A lone cysteine sits in a loop of this binding site, between a proline-containing stretch and a short helix bearing two isoleucines. The target is L-threonylcarbamoyladenylate synthase from Mycoplasmatota, possibly just one domain of it, and the binder is an 89-residue miniprotein that meets it mainly with β-strands. Every structure and binding change described here comes from computation, and none was measured at the bench.

Target sequence: MSNKYNKLFISTTDTILGIGGSVEEEVEKLIYEIKGRDRNKKLIILVSSIKQARSFKQWNQEAEKLAKKYWPGATTLVVNNQGFRMPNQKELLKFLEKNGPVYMSSCNLSNAPVCKSIENAKIIFPEITNIYNFGQMSQNPSTIIRVEDGEILRK

Starting binder: MARFELVQKGSVPVDVERVRREFLEVARRLRRRLEREGYNKPGDQVRERGRVAGLNVALIAERQPNSWAFWVIFRRDGDAKMFKLTLED

Structure prediction before any mutation:
Amino acid sequence: MSNKYNKLFISTTDTILGIGGSVEEEVEKLIYEIKGRDRNKKLIILVSSIKQARSFKQWNQEAEKLAKKYWPGATTLVVNNQGFRMPNQKELLKFLEKNGPVYMSSCNLSNAPVCKSIENAKIIFPEITNIYNFGQMSQNPSTIIRVEDGEILRK
Amino acid sequence: MARFELVQKGSVPVDVERVRREFLEVARRLRRRLEREGYNKPGDQVRERGRVAGLNVALIAERQPNSWAFWVIFRRDGDAKMFKLTLED
Repeated sequence: MSNKYNKLFISTTDTILGIGGSVEEEVEKLIYEIKGRDRNKKLIILVSSIKQARSFKQWNQEAEKLAKKYWPGATTLVVNNQGFRMPNQKELLKFLEKNGPVYMSSCNLSNAPVCKSIENAKIIFPEITNIYNFGQMSQNPSTIIRVEDGEILRK
Repeated sequence: MARFELVQKGSVPVDVERVRREFLEVARRLRRRLEREGYNKPGDQVRERGRVAGLNVALIAERQPNSWAFWVIFRRDGDAKMFKLTLED
């Protein structure tokens, strides 16, 4: 039997280690499943550019204004209940440009701390065999801003 | 003091009282070893494989400002049952 988690990958980012996959319903379902994550907690979408973000129906002009101010960088913009981020990491941006946007979530089981290294992630998530190293991480999660009212949800 | 809690339910069947007892012993041994090895700064983490209640598990240990936190993970085919144990200084 093929491993259904072949649709997922573990990778470094500019911030923290993540679990991701293409923006597809089955990928989203697998991420929630493998993490034991509350389905009410939306996954973020990483994009290679503001242009790539524009392809999503949730995106709007207010998000555009904030993205021009903060991106690329460690700021997630939540607009119409969907988080987006353009990471500040050259190799990850190249990956996103080539392969399209991805769902991304922190590399941890729900209610456990984030894995700080690929090696530790392999211990926790042996089912995920696609591994990418795009470079060094700050080990600090992104700031989260809700676009509709400018509220900082996480600093 | 020790605080033990289920933090991810999962479907892997386990003997909870056996897990409580054995995980506490594992956590105490891990803390002693990790402190000897110099893991004493808040945020220090170690992850390793082990055995608890007759099953293969993944273990996480994390140094916190005034405690150690431990997680034991019983994993089967993407499903996880996980307990957390906190040992206060």

Each mutant is built on, and compared with, the best design so far, which we call the working design.

We begin with Asp77→Asn, in a binder loop where the aspartate grazes the target's Tyr5 and Glu127. The mutation likely makes the binder neither tighter nor looser. Asparagine brushes the same residues and the target's Glu33. Removing a negative charge near a glutamate sounds useful, but these contacts are probably too faint to matter.

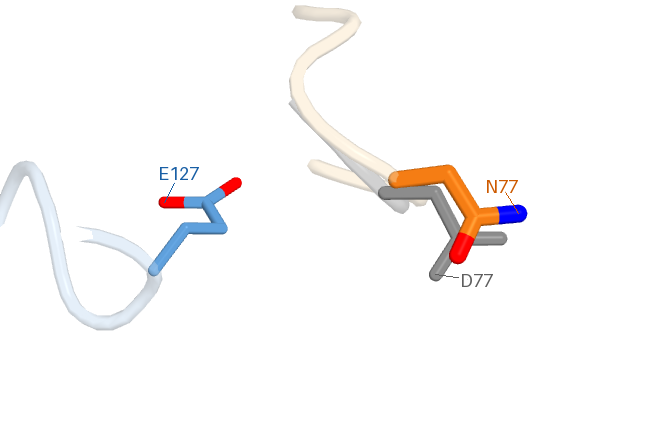
Asp77→Asn near Glu127, with the old side chain gray, the new one orange and the target blue. The close-ups each come from a single predicted structure, whose polar contacts are dashed; some don't hold up in repeat predictions, and the text doesn't count them.

Next is Arg47→Phe, on the binder's second strand. The arginine hydrogen-bonds to the backbone of the target's Pro113 and Val114 and rests against Cys115, Asn120 and Ile124. The binder with this mutation should bind far more avidly, and it becomes the working design. Phenylalanine keeps the packing and gives up the hydrogen bonds, while the binder's Gln45 loses Pro113 and its Arg75 loses Phe125. The likely explanation is that this fairly nonpolar patch is a costly place to bury a charge.

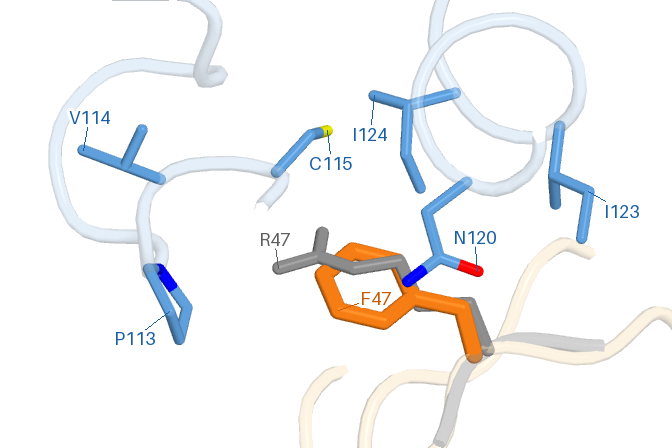
Arg47→Phe among the target's Pro113, Val114, Cys115, Asn120, Ile123 and Ile124.

Leu55→Arg changes a third-strand residue that has no lasting contact with the target. When you put it into the binder, predicted affinity holds. The arginine finds no partner either.

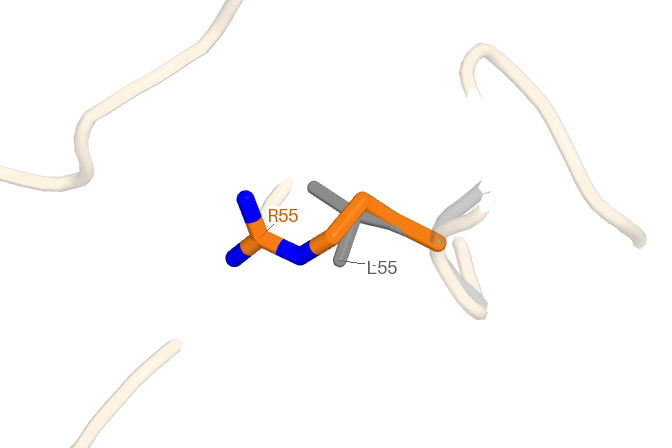
Leu55→Arg, with no target residue close enough to draw.

Asp77→Asn returns, now alongside Phe47, with the aspartate still skimming the target's Tyr5 and Glu127. Set against the working design, its computed affinity comes out even. Asparagine makes the same glancing contacts and is not kept.

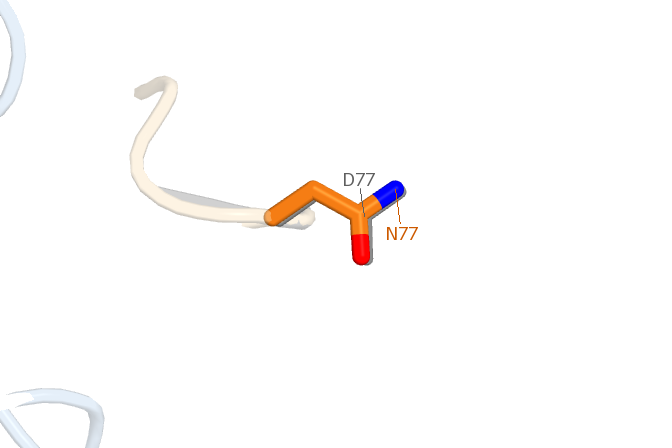
Asp77→Asn, with no target residue within drawing range.

Lys41→Glu reverses a charge in a binder loop that stays clear of the target. Introduce it and you get no shift in predicted binding. The glutamate also stays clear, presumably leaving its charge to the solvent.

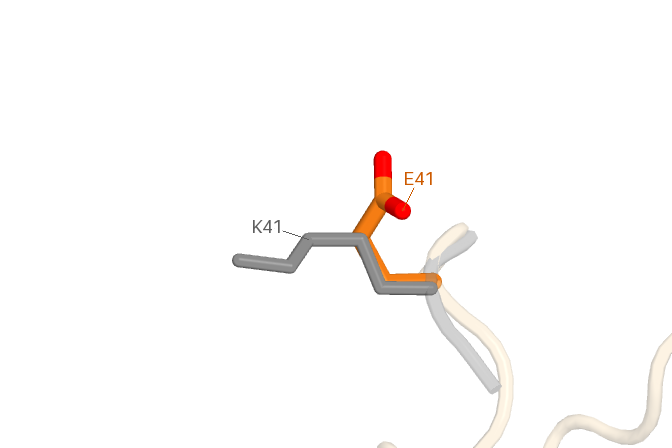
Lys41→Glu, with no target residue near enough to show.

The next mutant combines Gln45→Leu, Phe47→Ser and Met82→Leu. On the target, Gln45 lies against Lys116, Phe47 against Cys115, Asn120 and Ile124, and the fifth-strand Met82 against Leu109 and Ala112. Honestly, the prediction looks like a wash. Leu45 adds Pro113, while Ser47 retains only Asn120 and Leu82 only Leu109. The binder's Ala58 and Ile73 pick up Ile123 and Ile124 respectively, but its Gln8 loses its hydrogen bonds to the target backbone. Gains may be offsetting losses. The tolerance for serine also hints that shedding arginine was much of the earlier benefit.

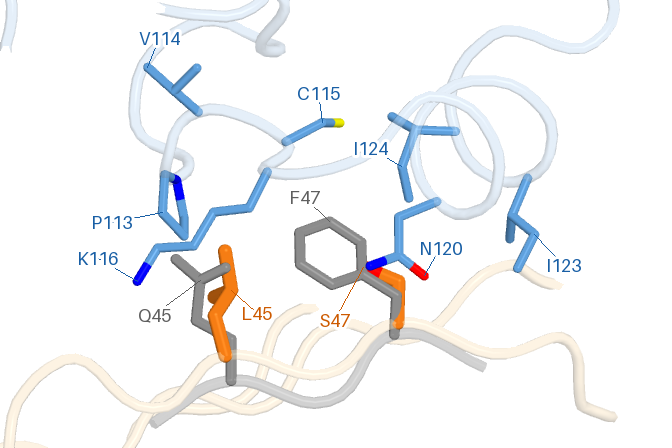
Phe47→Ser and Gln45→Leu beside the target's Pro113 to Lys116, Asn120, Ile123 and Ile124.

Arg49→Lys alters a second-strand residue that leans on the target's Ile123. It likely leaves the binder no tighter and no looser. Lysine only brushes Ile123, suggesting that little depends on this contact.

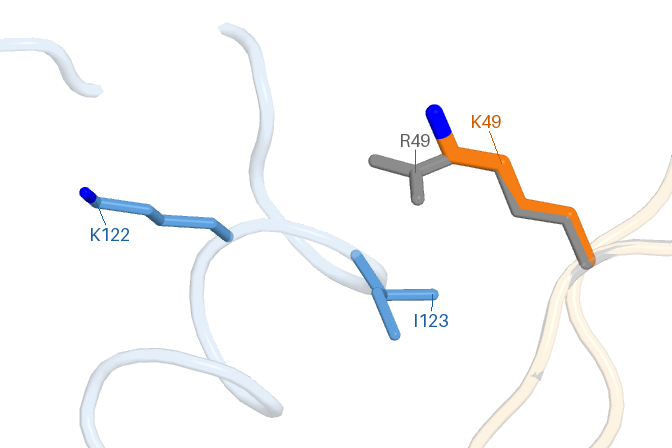
Arg49→Lys near the target's Lys122 and Ile123.

Arg49→Tyr puts a ring in place of that same arginine on Ile123. This binder should bind about as avidly as the working design. Tyrosine rests on Ile123 too, so an aromatic face apparently serves as well as arginine's carbon chain.

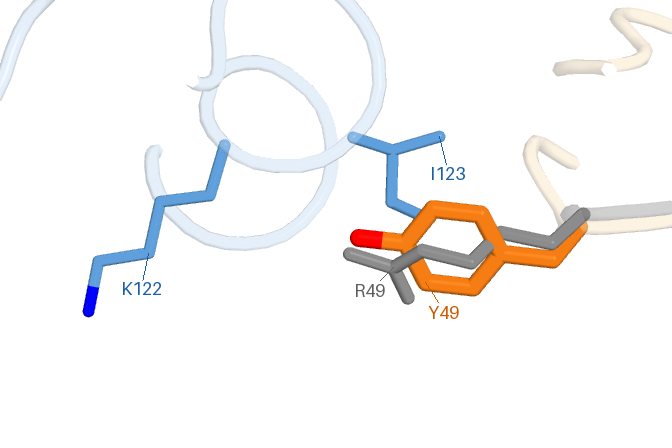
Arg49→Tyr near the target's Lys122 and Ile123.

Ala80→Val enlarges a fifth-strand residue that sits on the target's Leu109. With it in the binder, modelled affinity holds steady. Valine fits against Leu109 but reaches nothing new, which may be why the extra carbons earn nothing.

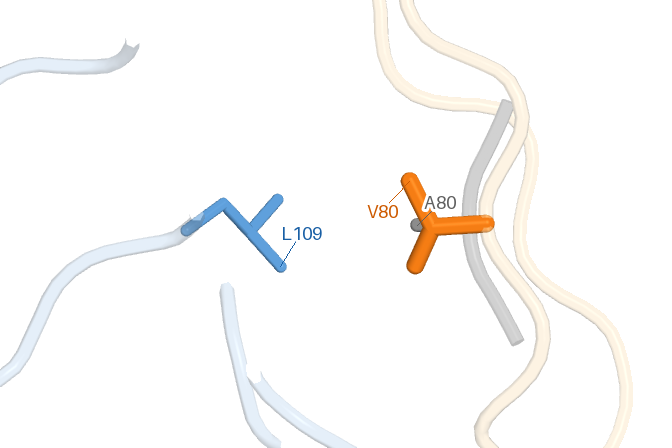
Ala80→Val against the target's Leu109.

Asp77→Gly removes the binder side chain that grazes the target's Tyr5 and Glu127. Its predicted affinity comes out level with the working design's. Glycine just brushes Glu127, and the neighboring Gly78 loses its backbone hydrogen bond to that residue, which seems to be dispensable here.

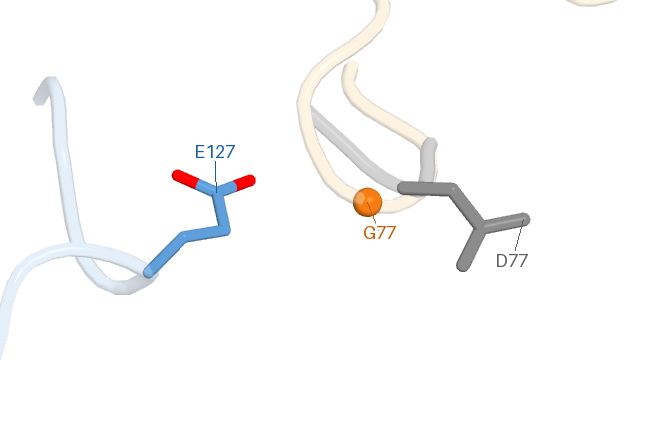
Asp77→Gly near the target's Glu127.

Arg75→Gly acts on the binder's fourth strand. The arginine hydrogen-bonds to the backbone of the target's Ile124, and lies against Glu127 in a salt bridge. Introduce the mutation and what you get is a decline in predicted binding. Glycine makes no lasting contact, and Gly78 again lets go of Glu127. The binder's Asp77 gains backbone hydrogen bonds to Tyr5 and Glu127, but its negative charge now sits close to the glutamate's. Losing the salt bridge and facing that repulsion plausibly explain the decline, though glycine may also loosen the strand.

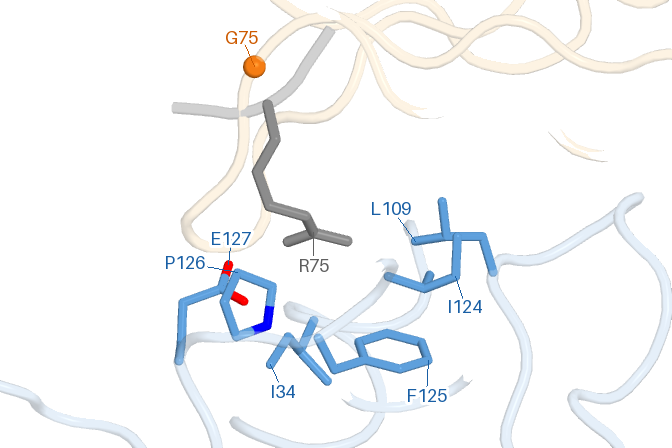
Arg75→Gly beside the target's Ile34, Leu109 and Ile124 to Glu127.

Gly43→Glu adds a side chain where the binder's second strand makes a backbone hydrogen bond to the target's Lys116. In the model, this mutant looks like a wash. The bond survives and the binder's Asp77 gains one to Tyr5, but no salt bridge to Lys116 appears. Opposite charges do not necessarily pair just because they are neighbors.

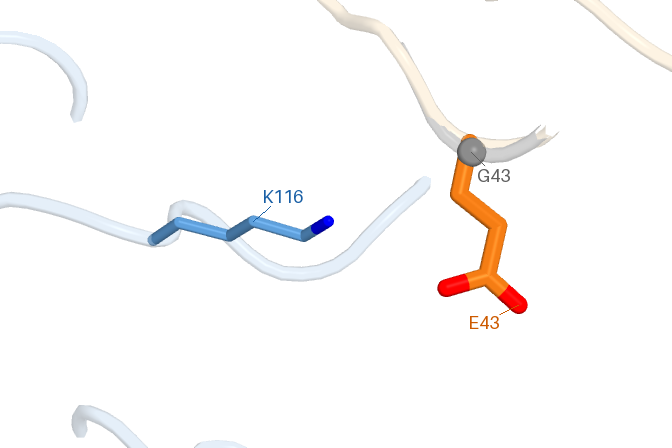
Gly43→Glu near the target's Lys116.

Val12→Ile, Gln45→Ile and Asp77→Asn arrive together. Val12 is in a binder loop with no regular target contact, Gln45 rests on Lys116, and Asp77 skims Tyr5 and Glu127. The trio likely makes a tighter binder, and all three mutations enter the working design. Ile45 covers Pro113 as well as Lys116, and the binder's Arg75 regains Phe125. Ile12 remains away from the target, and Asn77 grazes the same pair as before. A branched nonpolar side chain, comfortable on both a strand and a proline ring, is a plausible contributor. However, Ile45 is never tested alone, and Leu45 reached the same residues in a mutant that only tied, so the credit belongs to the set.

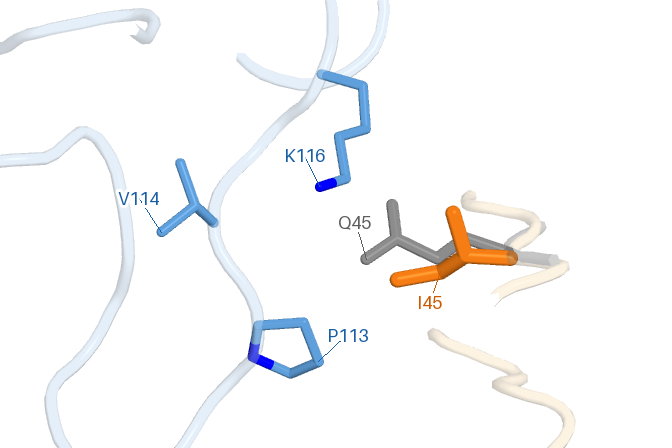
Gln45→Ile beside the target's Pro113, Val114 and Lys116.

Another mutant brings Val7→Ala, Phe47→Leu and Glu48→His. The binder's first-strand Val7 makes a backbone hydrogen bond to Asn111, Phe47 covers Cys115, Asn120 and Ile124, and Glu48 just reaches Ile123. This binder should bind less avidly than the working design. Ala7 keeps the hydrogen bond, Leu47 trades Cys115 for Ile123, and His48 has no stable contact. The binder's Arg75 also stops packing against Glu127. Uncovering the cysteine may contribute, but Ser47 did that too without a net loss, so no single mutation can be blamed.

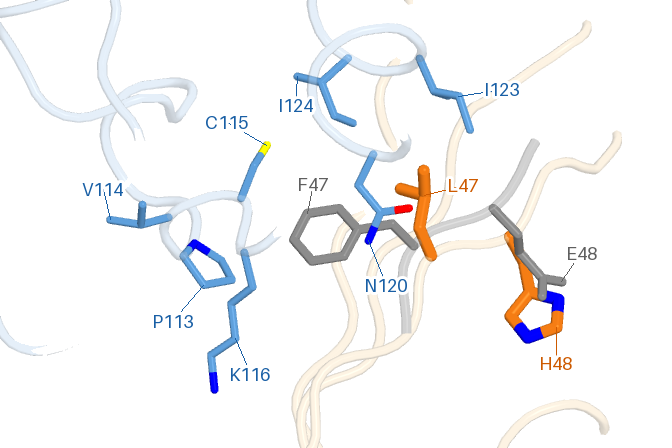
Phe47→Leu and Glu48→His by the target's Pro113 to Lys116, Asn120, Ile123 and Ile124.

Asn77→Pro stiffens the binder loop where asparagine brushes the target's Tyr5 and Glu127. When you put it in, expected affinity stays put. Proline grazes the same pair. The binder's Arg75 loses its hydrogen bond to Ile34 and its packing on Glu127, but keeps the salt bridge, which may be the more important interaction.

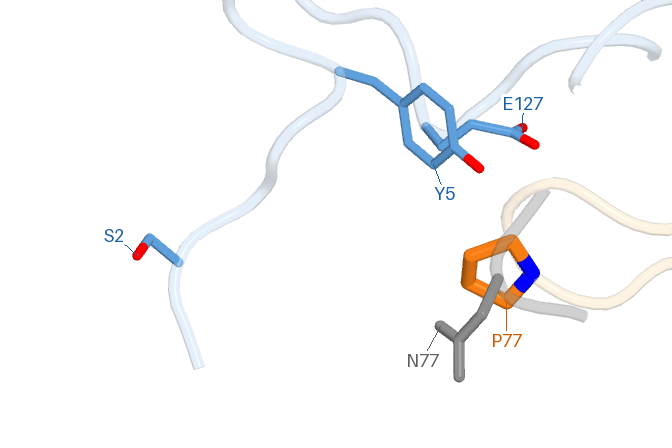
Asn77→Pro near the target's Ser2, Tyr5 and Glu127.

Ala58→Tyr sets a large ring on the binder's third strand, where alanine only just meets the target's Ile123 and Ile124. Against the working design, its predicted affinity comes out behind. Tyrosine settles on Ile123, but the binder's Arg49 loses that residue, and its Arg75 trades packing on Phe125 and Glu127 for Leu109. The ring probably crowds its neighbors out of their places.

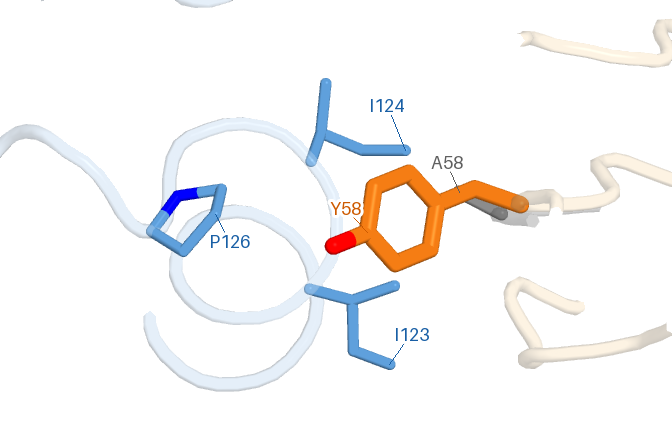
Ala58→Tyr beside the target's Ile123, Ile124 and Pro126.

Now take Arg49→Lys, Ile60→Phe and Arg75→Leu together. Arg49 rests on the target's Ile123, and the third-strand Ile60 on Pro113 and Ile124. Arg75 hydrogen-bonds to the backbone of Ile34 and Ile124, lies against Phe125 and Glu127, and forms the salt bridge. Introduce all three and you get a steep decline in predicted binding. Lys49 keeps Ile123, Phe60 retains only Pro113, and Leu75 simply rests on Ile124. The binder's Gln8 loses its hydrogen bonds, and Phe47 swaps Cys115 for Ile123. Lys49 alone was harmless earlier, while removing Arg75 alone was costly, so the missing arginine is a likely cause, perhaps compounded by the bulk of Phe60.

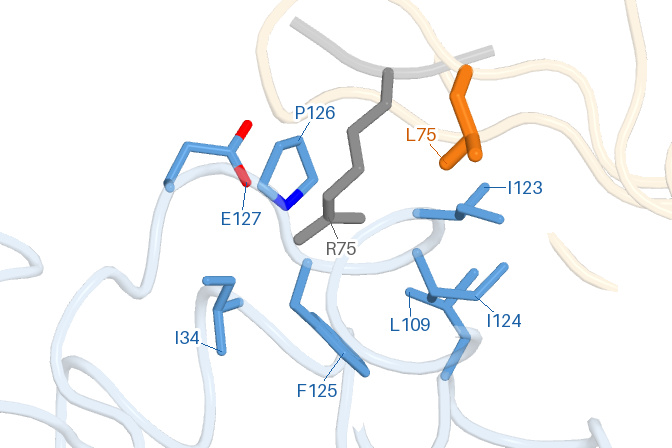
Arg75→Leu beside the target's Ile34, Leu109 and Ile123 to Glu127.

The best design overall carries Val12→Ile, Gln45→Ile, Arg47→Phe and Asp77→Asn. It is predicted to bind far better than the starting binder, and its modelled interface is a confident one.

Final binder: MARFELVQKGSIPVDVERVRREFLEVARRLRRRLEREGYNKPGDIVFERGRVAGLNVALIAERQPNSWAFWVIFRRNGDAKMFKLTLED

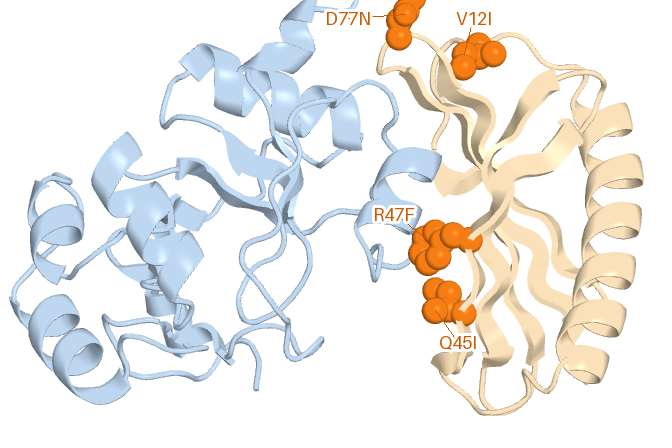
The final complex, with the target pale blue, the binder pale orange and the changed side chains as orange spheres.

For this target, the predictions favor a largely nonpolar binder face held by polar contacts at its edges. Position 47 prefers an uncharged side chain over the target's Cys115, Asn120 and Ile124, and phenylalanine is the best-supported choice. Position 75 wants arginine, which can pair with Glu127 while hydrogen-bonding to the target backbone. Isoleucine at 45 suits Pro113 and Lys116, though its benefit appears only together with Ile12 and Asn77.

The binder's Ile60 and Trp71 also cover Pro113, and its Ile73, Ala80 and Met82 surround Leu109. Val7 and Trp71 hydrogen-bond to Asn111, and Gln8 to the backbone of Lys35 and Ser110. Most of these are not varied alone, so the case for keeping them is mainly structural. Binder positions 41, 43, 49, 55, 77 and 80 tolerate the single substitutions tried. The predictions argue against arginine at 47, a bulky ring at 58 and any mutant that gives up Arg75.